# Exploring a minibinder against UDP-N-acetylglucosamine kinase

The starting design is a 70-residue minibinder that lays two helices, a strand and a long loop across a bacterial UDP-N-acetylglucosamine kinase. All structures and outcomes here come from computation, with nothing measured at the bench.

Target sequence: MCDKKPMILVLAGPNGSGKSTITHYFDIIGEYTNADDVVASTGMTNVEAVRFVDGKRYEAIKNKKDFTFETVLSSSYKLDILKKAKEEGYFIKCIFVLTIDPDINVARVKSRVLQGGHDVDEDKIKSRYSKSLDNIKELLKICDIMHVYDNTFEPVRIIRKHKEDISVFPNDLWNNEQIVSLMN

Starting binder: MTEAEKRAALEARMARLLEELQRLGFPGHRIEVIAQEDEDPEDNPLHKGPMSKAERETYEDVRLGRSSRQ

In silico complex, binder last:
């Protein structure tokens, strides 16, 4: 029996954390999906676009295909996709991008709106920030490789997981206790 | 309380939190704290490139179905 595993790359983190700033350093794996891209290119509703991309992701898992997806990861449904993939023998890598303060995320999203982007309610941004960060601990358990980057100023890594080895890298913004609280 | 005593108390609290986290949340894992200046740049994709050496070796094992040769 071949030991080859299909692979997932997850690009995760709250809206306004600057995922694109970080993710351009990483090669995508297989087909890339992003629900916002589907809305923009097809005119589907947000609900239809989410169902469409999730369907493609589950189809890829059934067929043992590599894929990459971007998600805020604020809901358990996205964790369910990864849990299913792990059950099916996938090797899972996650790049998680956050900031120290959801007010930074709000400010960054509102700046995008002033330049013609879509507005998002401030309470939704803050709620999704909290829910997304709350999922870091479960992601760390699911993923084979994970990097957590703070993008408050210049990007800096605060957590690394490589298989059974987890390292934390405190800095002036993220002390030891703050990083441990993300994992607990 | 002196500054040294405050620091010692914080370090003791952190050691207990890390031990508890490893035992209860991440059994079978090793959790360590690394100062930023002690980070190995070859294990950080932002500094070395899209895939670290360790990740490349793991990727080769996963994709090719073999143990690392080196």
């Amino acid at each position: 029996m071949c030991d080859k595993k299909p692979m997932i790359l997850v690009l995760a983190g709250p809206n306004g954390s600057g995922k694109s700033t970080i993710t351009h350093y990483f090669d995508i794996i297989g087909e890339y999906t992003n629900a916002d891209d589907v809305v923009a290119s097809t005119g589907m509703t947000n609900v239809e676009a989410v169902r469409f991309v999730d369907g493609k992701r589950y189809e890829a898992i059934k067929n043992k295909k590599d894929f990459t997806f971007e998600t805020v990861l604020s809901s358990s449904y996205k964790l369910d996709i990864l849990k299913k993939a792990k059950e099916e023998g996938y090797f899972i890598k996650c790049i998680f991008v956050l900031t120290i303060d959801p007010d930074i995320n709000v400010a960054r999203v509102k700046s995008r709106v002033l330049q013609g982007g879509h507005d998002v309610d401030e309470d939704k941004i803050k709620s999704r920030y909290s829910k997304s960060l709350d999922n870091i601990k479960e992601l760390l358990k699911i993923c084979d490789i994970m990097h957590v980057y703070d993008n408050t100023f210049e990007p800096v890594r605060i957590i690394r997981k490589h298989k059974e080895d987890i390292s934390v890298f405190p800095n002036d913004l993220w002390n030891n206790e703050q990083i441990v609280s993300l994992m607990n | 309380m002196t500054e040294a005593e405050k620091r010692a108390a914080l370090e003791a609290r952190m050691a207990r939190l890390l031990e508890e986290l490893q035992r209860l949340g991440f059994p079978g894992h090793r959790i360590e704290v690394i100062a930023q200046e002690d980070e190995d740049p070859e294990d950080n994709p932002l500094h070395k490139g899209p895939m670290s050496k360790a990740e490349r070796e793991t990727y080769e094992d996963v994709r090719l179905g073999r143990s690392s040769r080196q």

The binder's first helix rests against the target's C-terminal helix, and its strand pairs with the target backbone from Glu164 to Val168. The long loop passes target Arg157, and the second helix covers a patch around target Met7, Phe91 and Lys93. Each candidate is made from, and compared with, the best design so far: the incumbent.

## Valine 62 to alanine

Replacing valine 62 with alanine leaves predicted affinity about the same. Both side chains reach from the second helix to target Lys5 and Phe91, so the smaller one appears sufficient. The starting design remains the incumbent.

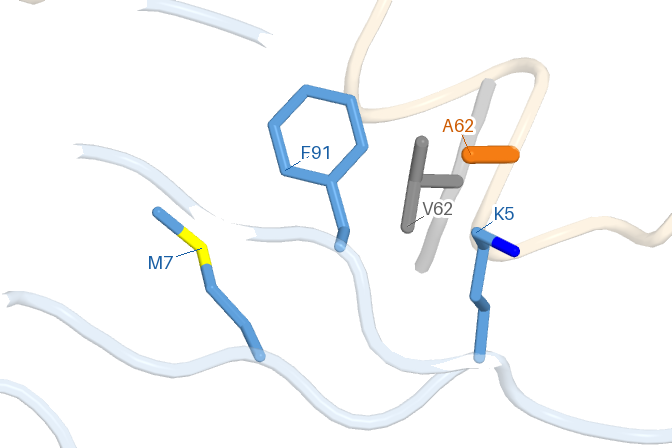
Valine 62 to alanine, with the old side chain gray, the new one orange, and target Lys5, Met7 and Phe91 blue. Only one of the repeated predictions is pictured each time, with dashes for its possible hydrogen bonds; the description keeps to bonds found in a majority of the models.

## Phenylalanine 26 to glutamate, arginine 30 to histidine

Changing phenylalanine 26 to glutamate and arginine 30 to histidine is predicted to weaken binding, and both are dropped. In the incumbent, loop residue Phe26 nestles against target Leu140, Lys141, Ile166 and Met183, while Arg30 pairs with the target strand and forms a salt bridge to its Asp165. The candidate cannot be placed reliably. Putting a charge in a greasy pocket could be responsible, as could losing the salt bridge.

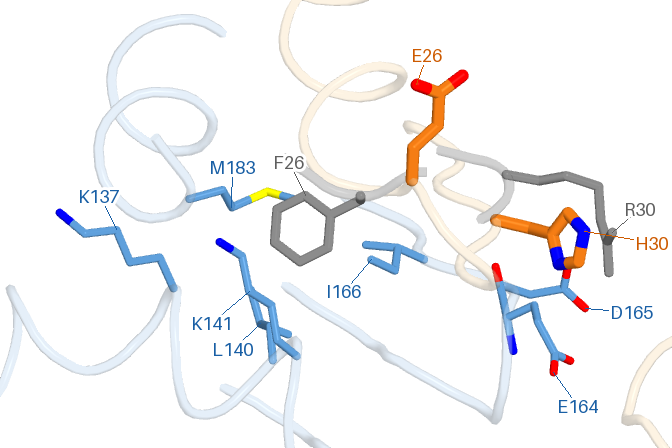
Phenylalanine 26 to glutamate and arginine 30 to histidine, overlaid on the earlier pose near target Leu140, Asp165, Ile166 and Met183.

## Leucine 18 to isoleucine, glutamate 32 to tyrosine

With leucine 18 changed to isoleucine and glutamate 32 to tyrosine, the candidate ranks about level, and the incumbent stays. Either residue at position 18 only grazes target Val180. The tyrosine lies against target Asp165 instead of Ser167 but keeps the backbone hydrogen bonds to Ile166 and Val168, which may matter more here than the side chain.

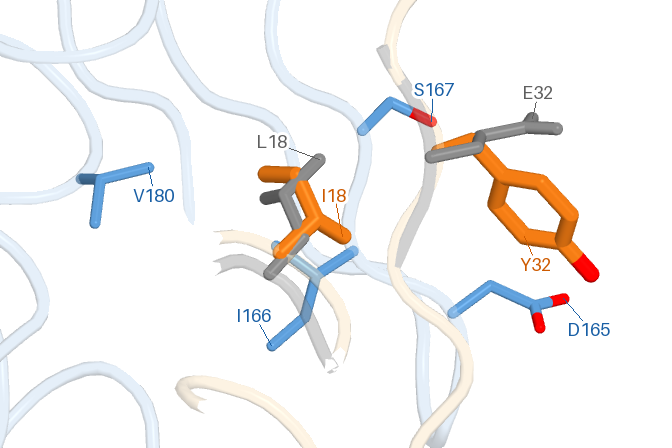
Glutamate 32 to tyrosine and leucine 18 to isoleucine, with target Asp165, Ile166, Ser167 and Val180.

## Glycine 28 to serine

Glycine 28 to serine makes no appreciable difference to predicted affinity and is not kept. This loop position merely brushes target Glu164 before and after, apparently leaving the new hydroxyl little to do.

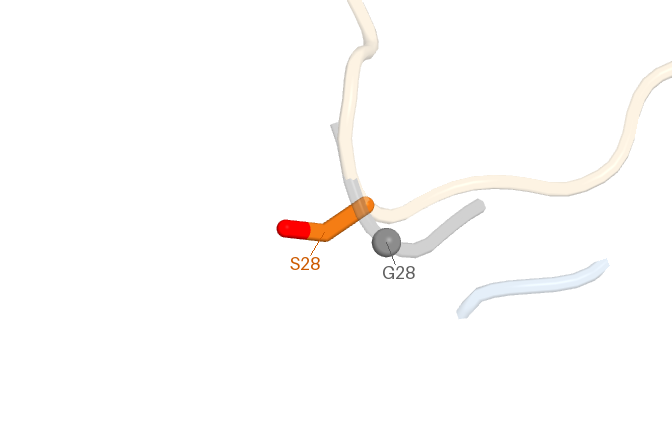
Glycine 28 to serine, with no target residue near enough to draw.

## Leucine 21 to tyrosine, isoleucine 34 to phenylalanine

Predicted affinity holds steady when leucine 21 becomes tyrosine and isoleucine 34 becomes phenylalanine. On the first helix, the tyrosine reaches target Val168 and Ile179 and hydrogen-bonds to Asn176, but binder Met14 loses its contacts, perhaps offsetting the gain. On the strand, the phenylalanine covers target Ser167 and Phe169 as isoleucine does. Neither replacement is carried forward.

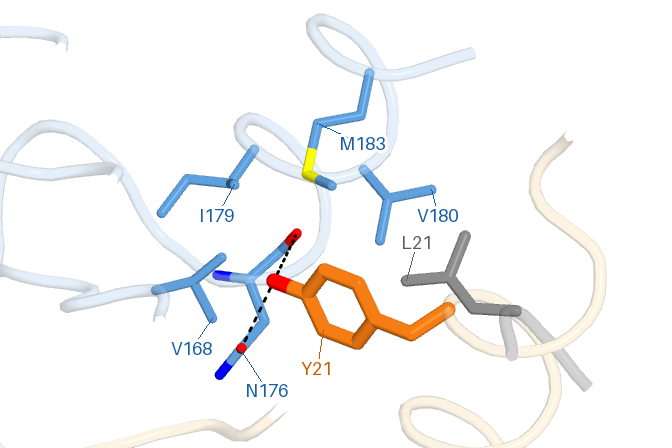
Leucine 21 to tyrosine, with the old binder overlaid on the new pose beside target Val168, Asn176, Ile179 and Val180.

## Alanine 9 to glutamate

The candidate carrying alanine 9 to glutamate ranks alongside the incumbent and does not displace it. Neither residue makes lasting contact with the target from this part of the first helix, which probably explains the indifference.

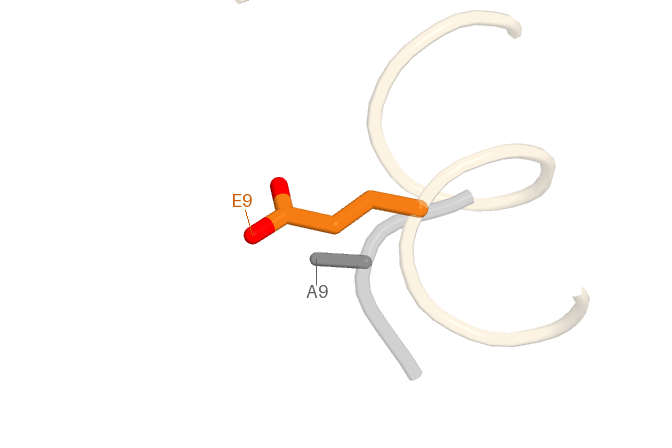
Alanine 9 to glutamate, with the target too distant to appear.

## Valine 33 to histidine, arginine 63 to tryptophan

Predicted affinity falls with valine 33 to histidine and arginine 63 to tryptophan, so the incumbent stands. Its Val33 touches target Val168 and Pro170, a nonpolar surface that may suit histidine poorly. Its Arg63 bonds to the backbone of target Lys5 and makes a salt bridge with Asp66 that tryptophan cannot reproduce. With no trustworthy model of the new complex, either replacement could be the cause.

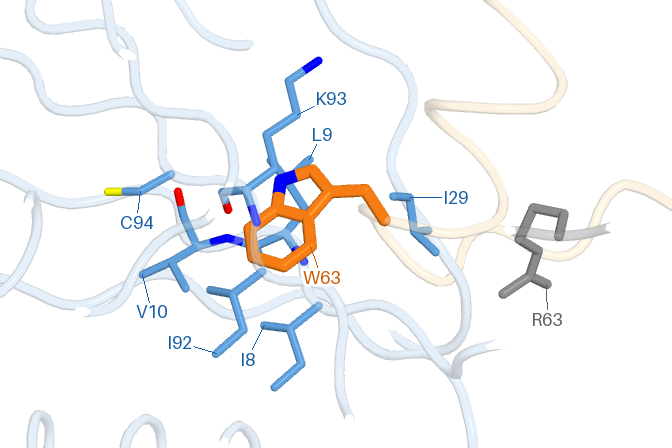
Arginine 63 to tryptophan, superimposed on the earlier pose, with target residues including Ile8, Leu9, Ile92 and Lys93.

## Aspartate 43 to tryptophan

Aspartate 43 to tryptophan is predicted to strengthen binding greatly, and this candidate becomes the incumbent. The loop keeps its backbone hydrogen bond to target Arg157, while the new ring adds packing against Arg160 and His162. A broad aromatic face suits the flat groups of arginine and histidine, a plausible source of the gain.

The first helix changes too. Binder Arg13 leaves target Glu177 for Pro170 and the backbone of Asn171 and Trp174, while binder Met14 disengages.

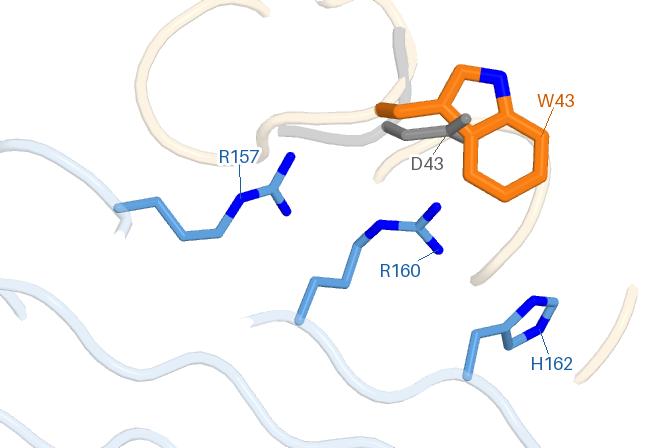
Aspartate 43 to tryptophan beside target Arg157, Arg160 and His162.

## Arginine 30 to valine

Arginine 30 to valine ranks far lower and is discarded. The arginine sits where strand pairing begins, bonding through its backbone to target Glu164 and Ile166 and through its charge to Asp165. The candidate has no dependable binding arrangement. Since valine is usually comfortable in strands, the loss of the long, positive side chain is the likelier explanation.

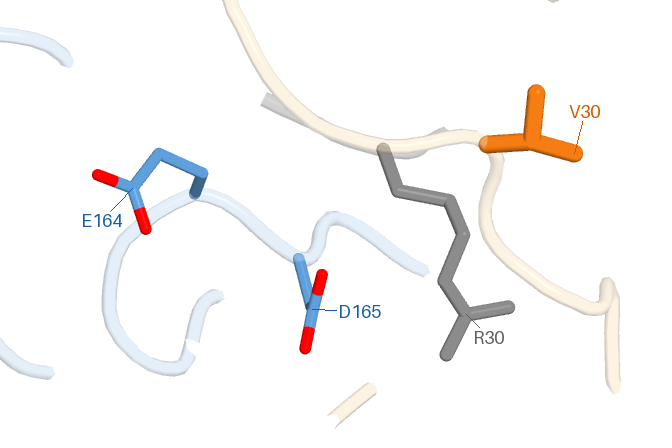
Arginine 30 to valine, with target Glu164 and Asp165.

## Methionine 51 to phenylalanine, threonine 58 to valine

With methionine 51 to phenylalanine and threonine 58 to valine, predicted affinity rises, and both join Trp43 in the incumbent. The loop methionine has no settled partner, whereas phenylalanine lies against target Met7, Phe91 and Lys93. On the second helix, valine gives up threonine's hydrogen bond to target His162 but packs against that residue, Phe91 and Ile145. Fuller nonpolar coverage of this patch probably helps, though neither replacement can be credited alone.

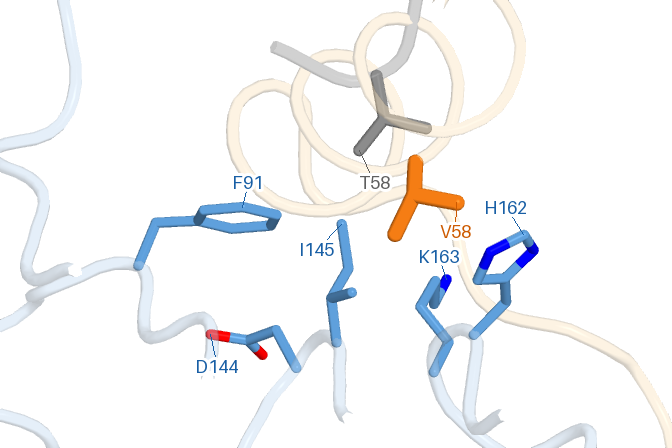
Threonine 58 to valine among target Phe91, Asp144, Ile145, His162 and Lys163.

## Arginine 16 to lysine, isoleucine 34 to alanine

Predicted affinity falls steeply when arginine 16 becomes lysine and isoleucine 34 becomes alanine, and neither is retained. Position 16 loses only a glancing touch on target Asn176. Alanine keeps the strand pairing and contact with target Phe169 but no longer reaches Ser167, and binder Arg13 returns to target Glu177. Lost bulk at position 34 is a reasonable suspect, since the larger phenylalanine is tolerated there, but the pair does not isolate it.

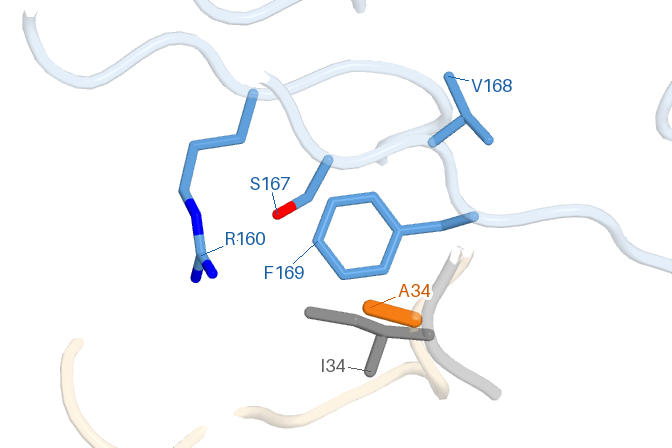
Isoleucine 34 to alanine near target Arg160, Ser167, Val168 and Phe169.

## Tyrosine 59 to aspartate, serine 67 to glutamine

Together, tyrosine 59 to aspartate and serine 67 to glutamine are predicted to weaken binding, leaving the incumbent in place. The tyrosine covers target Lys5, Met7 and Phe91 and hydrogen-bonds to the Lys5 backbone. Aspartate holds none of these contacts, and the binder shifts on the target. The serine has only marginal contacts to lose, so the missing ring seems the likelier cause.

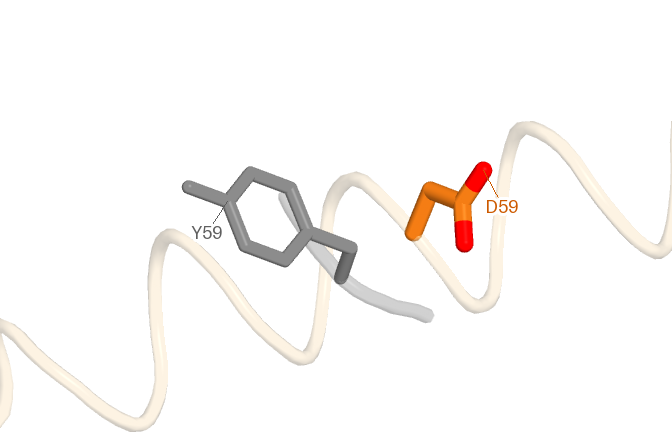
Tyrosine 59 to aspartate, with the old binder overlaid on the new pose and no target residue within drawing range.

## Glutamate 20 to glutamine, phenylalanine 26 to tyrosine

Glutamate 20 to glutamine with phenylalanine 26 to tyrosine ranks about the same and is not adopted. Glutamine stays on target Val180 and adds a hydrogen bond to Asn176. Tyrosine keeps target Ile166 and Met183 and bonds to the latter's backbone, but leaves Lys137, Leu140 and Lys141. The new polar contacts may roughly balance the lost packing.

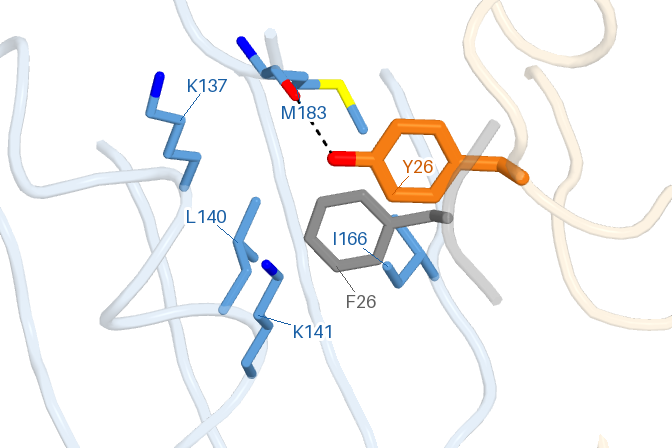
Phenylalanine 26 to tyrosine, with target Lys137, Leu140, Lys141, Ile166 and Met183.

## Valine 33 to phenylalanine, glycine 49 to aspartate

The candidate combining valine 33 to phenylalanine and glycine 49 to aspartate ranks much lower and is set aside. Position 33 trades target Pro170 for Val168, Asn176 and Val180, while binder Arg13 again loses its hold on target Pro170, Asn171 and Trp174. The ring may crowd the first helix. Position 49 hardly meets the target in either form, although losing glycine's flexibility could strain the loop.

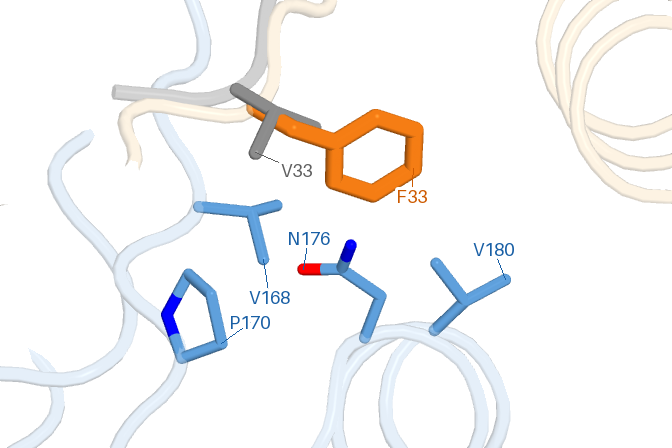
Valine 33 to phenylalanine beside target Val168, Pro170, Asn176 and Val180.

## Proline 50 to isoleucine

Proline 50 to isoleucine leaves predicted affinity essentially unchanged, so proline stays. The loop loses a backbone hydrogen bond to target Lys93, and binder Glu55 stops packing against that lysine. The contacts do not explain why these losses cost so little.

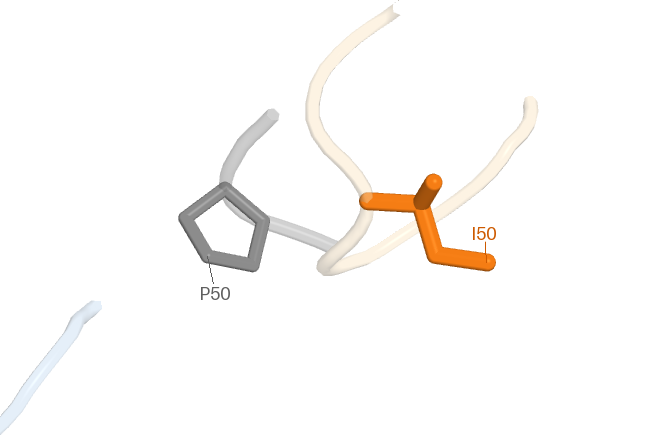
Proline 50 to isoleucine, with the old binder superimposed on the new pose and no target residue close enough to show.

## The resulting design

The best design overall carries aspartate 43 to tryptophan, methionine 51 to phenylalanine and threonine 58 to valine. It ranks far higher than the start, and its interface is predicted with confidence.

Final binder: MTEAEKRAALEARMARLLEELQRLGFPGHRIEVIAQEDEDPEWNPLHKGPFSKAEREVYEDVRLGRSSRQ

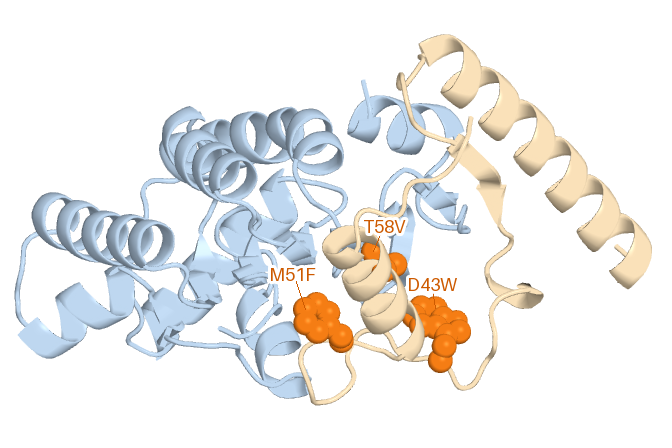
The whole final complex, with the target pale blue, the binder pale orange and side chains that differ from the start as orange spheres.

## What this target wants from a binder

The predictions most clearly favor tryptophan at binder position 43, near target Arg157, Arg160 and His162. In the final model it packs only against Arg157, so its exact partners are less certain than its benefit. They also favor aromatic and nonpolar cover around target Met7, Phe91 and Ile145, supplied by binder Phe51 and Val58, tested as a pair, and by Tyr59.

Along the binder's strand, the favored pattern is backbone pairing with arginine at position 30, a compact nonpolar residue at 33 and a substantial hydrophobic one at 34. Nearby, the models support an aromatic ring at binder position 26, and the highest-ranking designs have binder Arg13 bonded to the target backbone at Asn171 and Trp174.

The clearest replacement to avoid is valine at binder position 30. Acidic residues at 26 or 59, histidine or phenylalanine at 33 and alanine at 34 also appear in lower-ranking candidates, though always beside another change. The replacements tried at peripheral positions 9, 18 and 28 bring no predicted gain, and neither do new hydrogen bonds that come with lost packing elsewhere.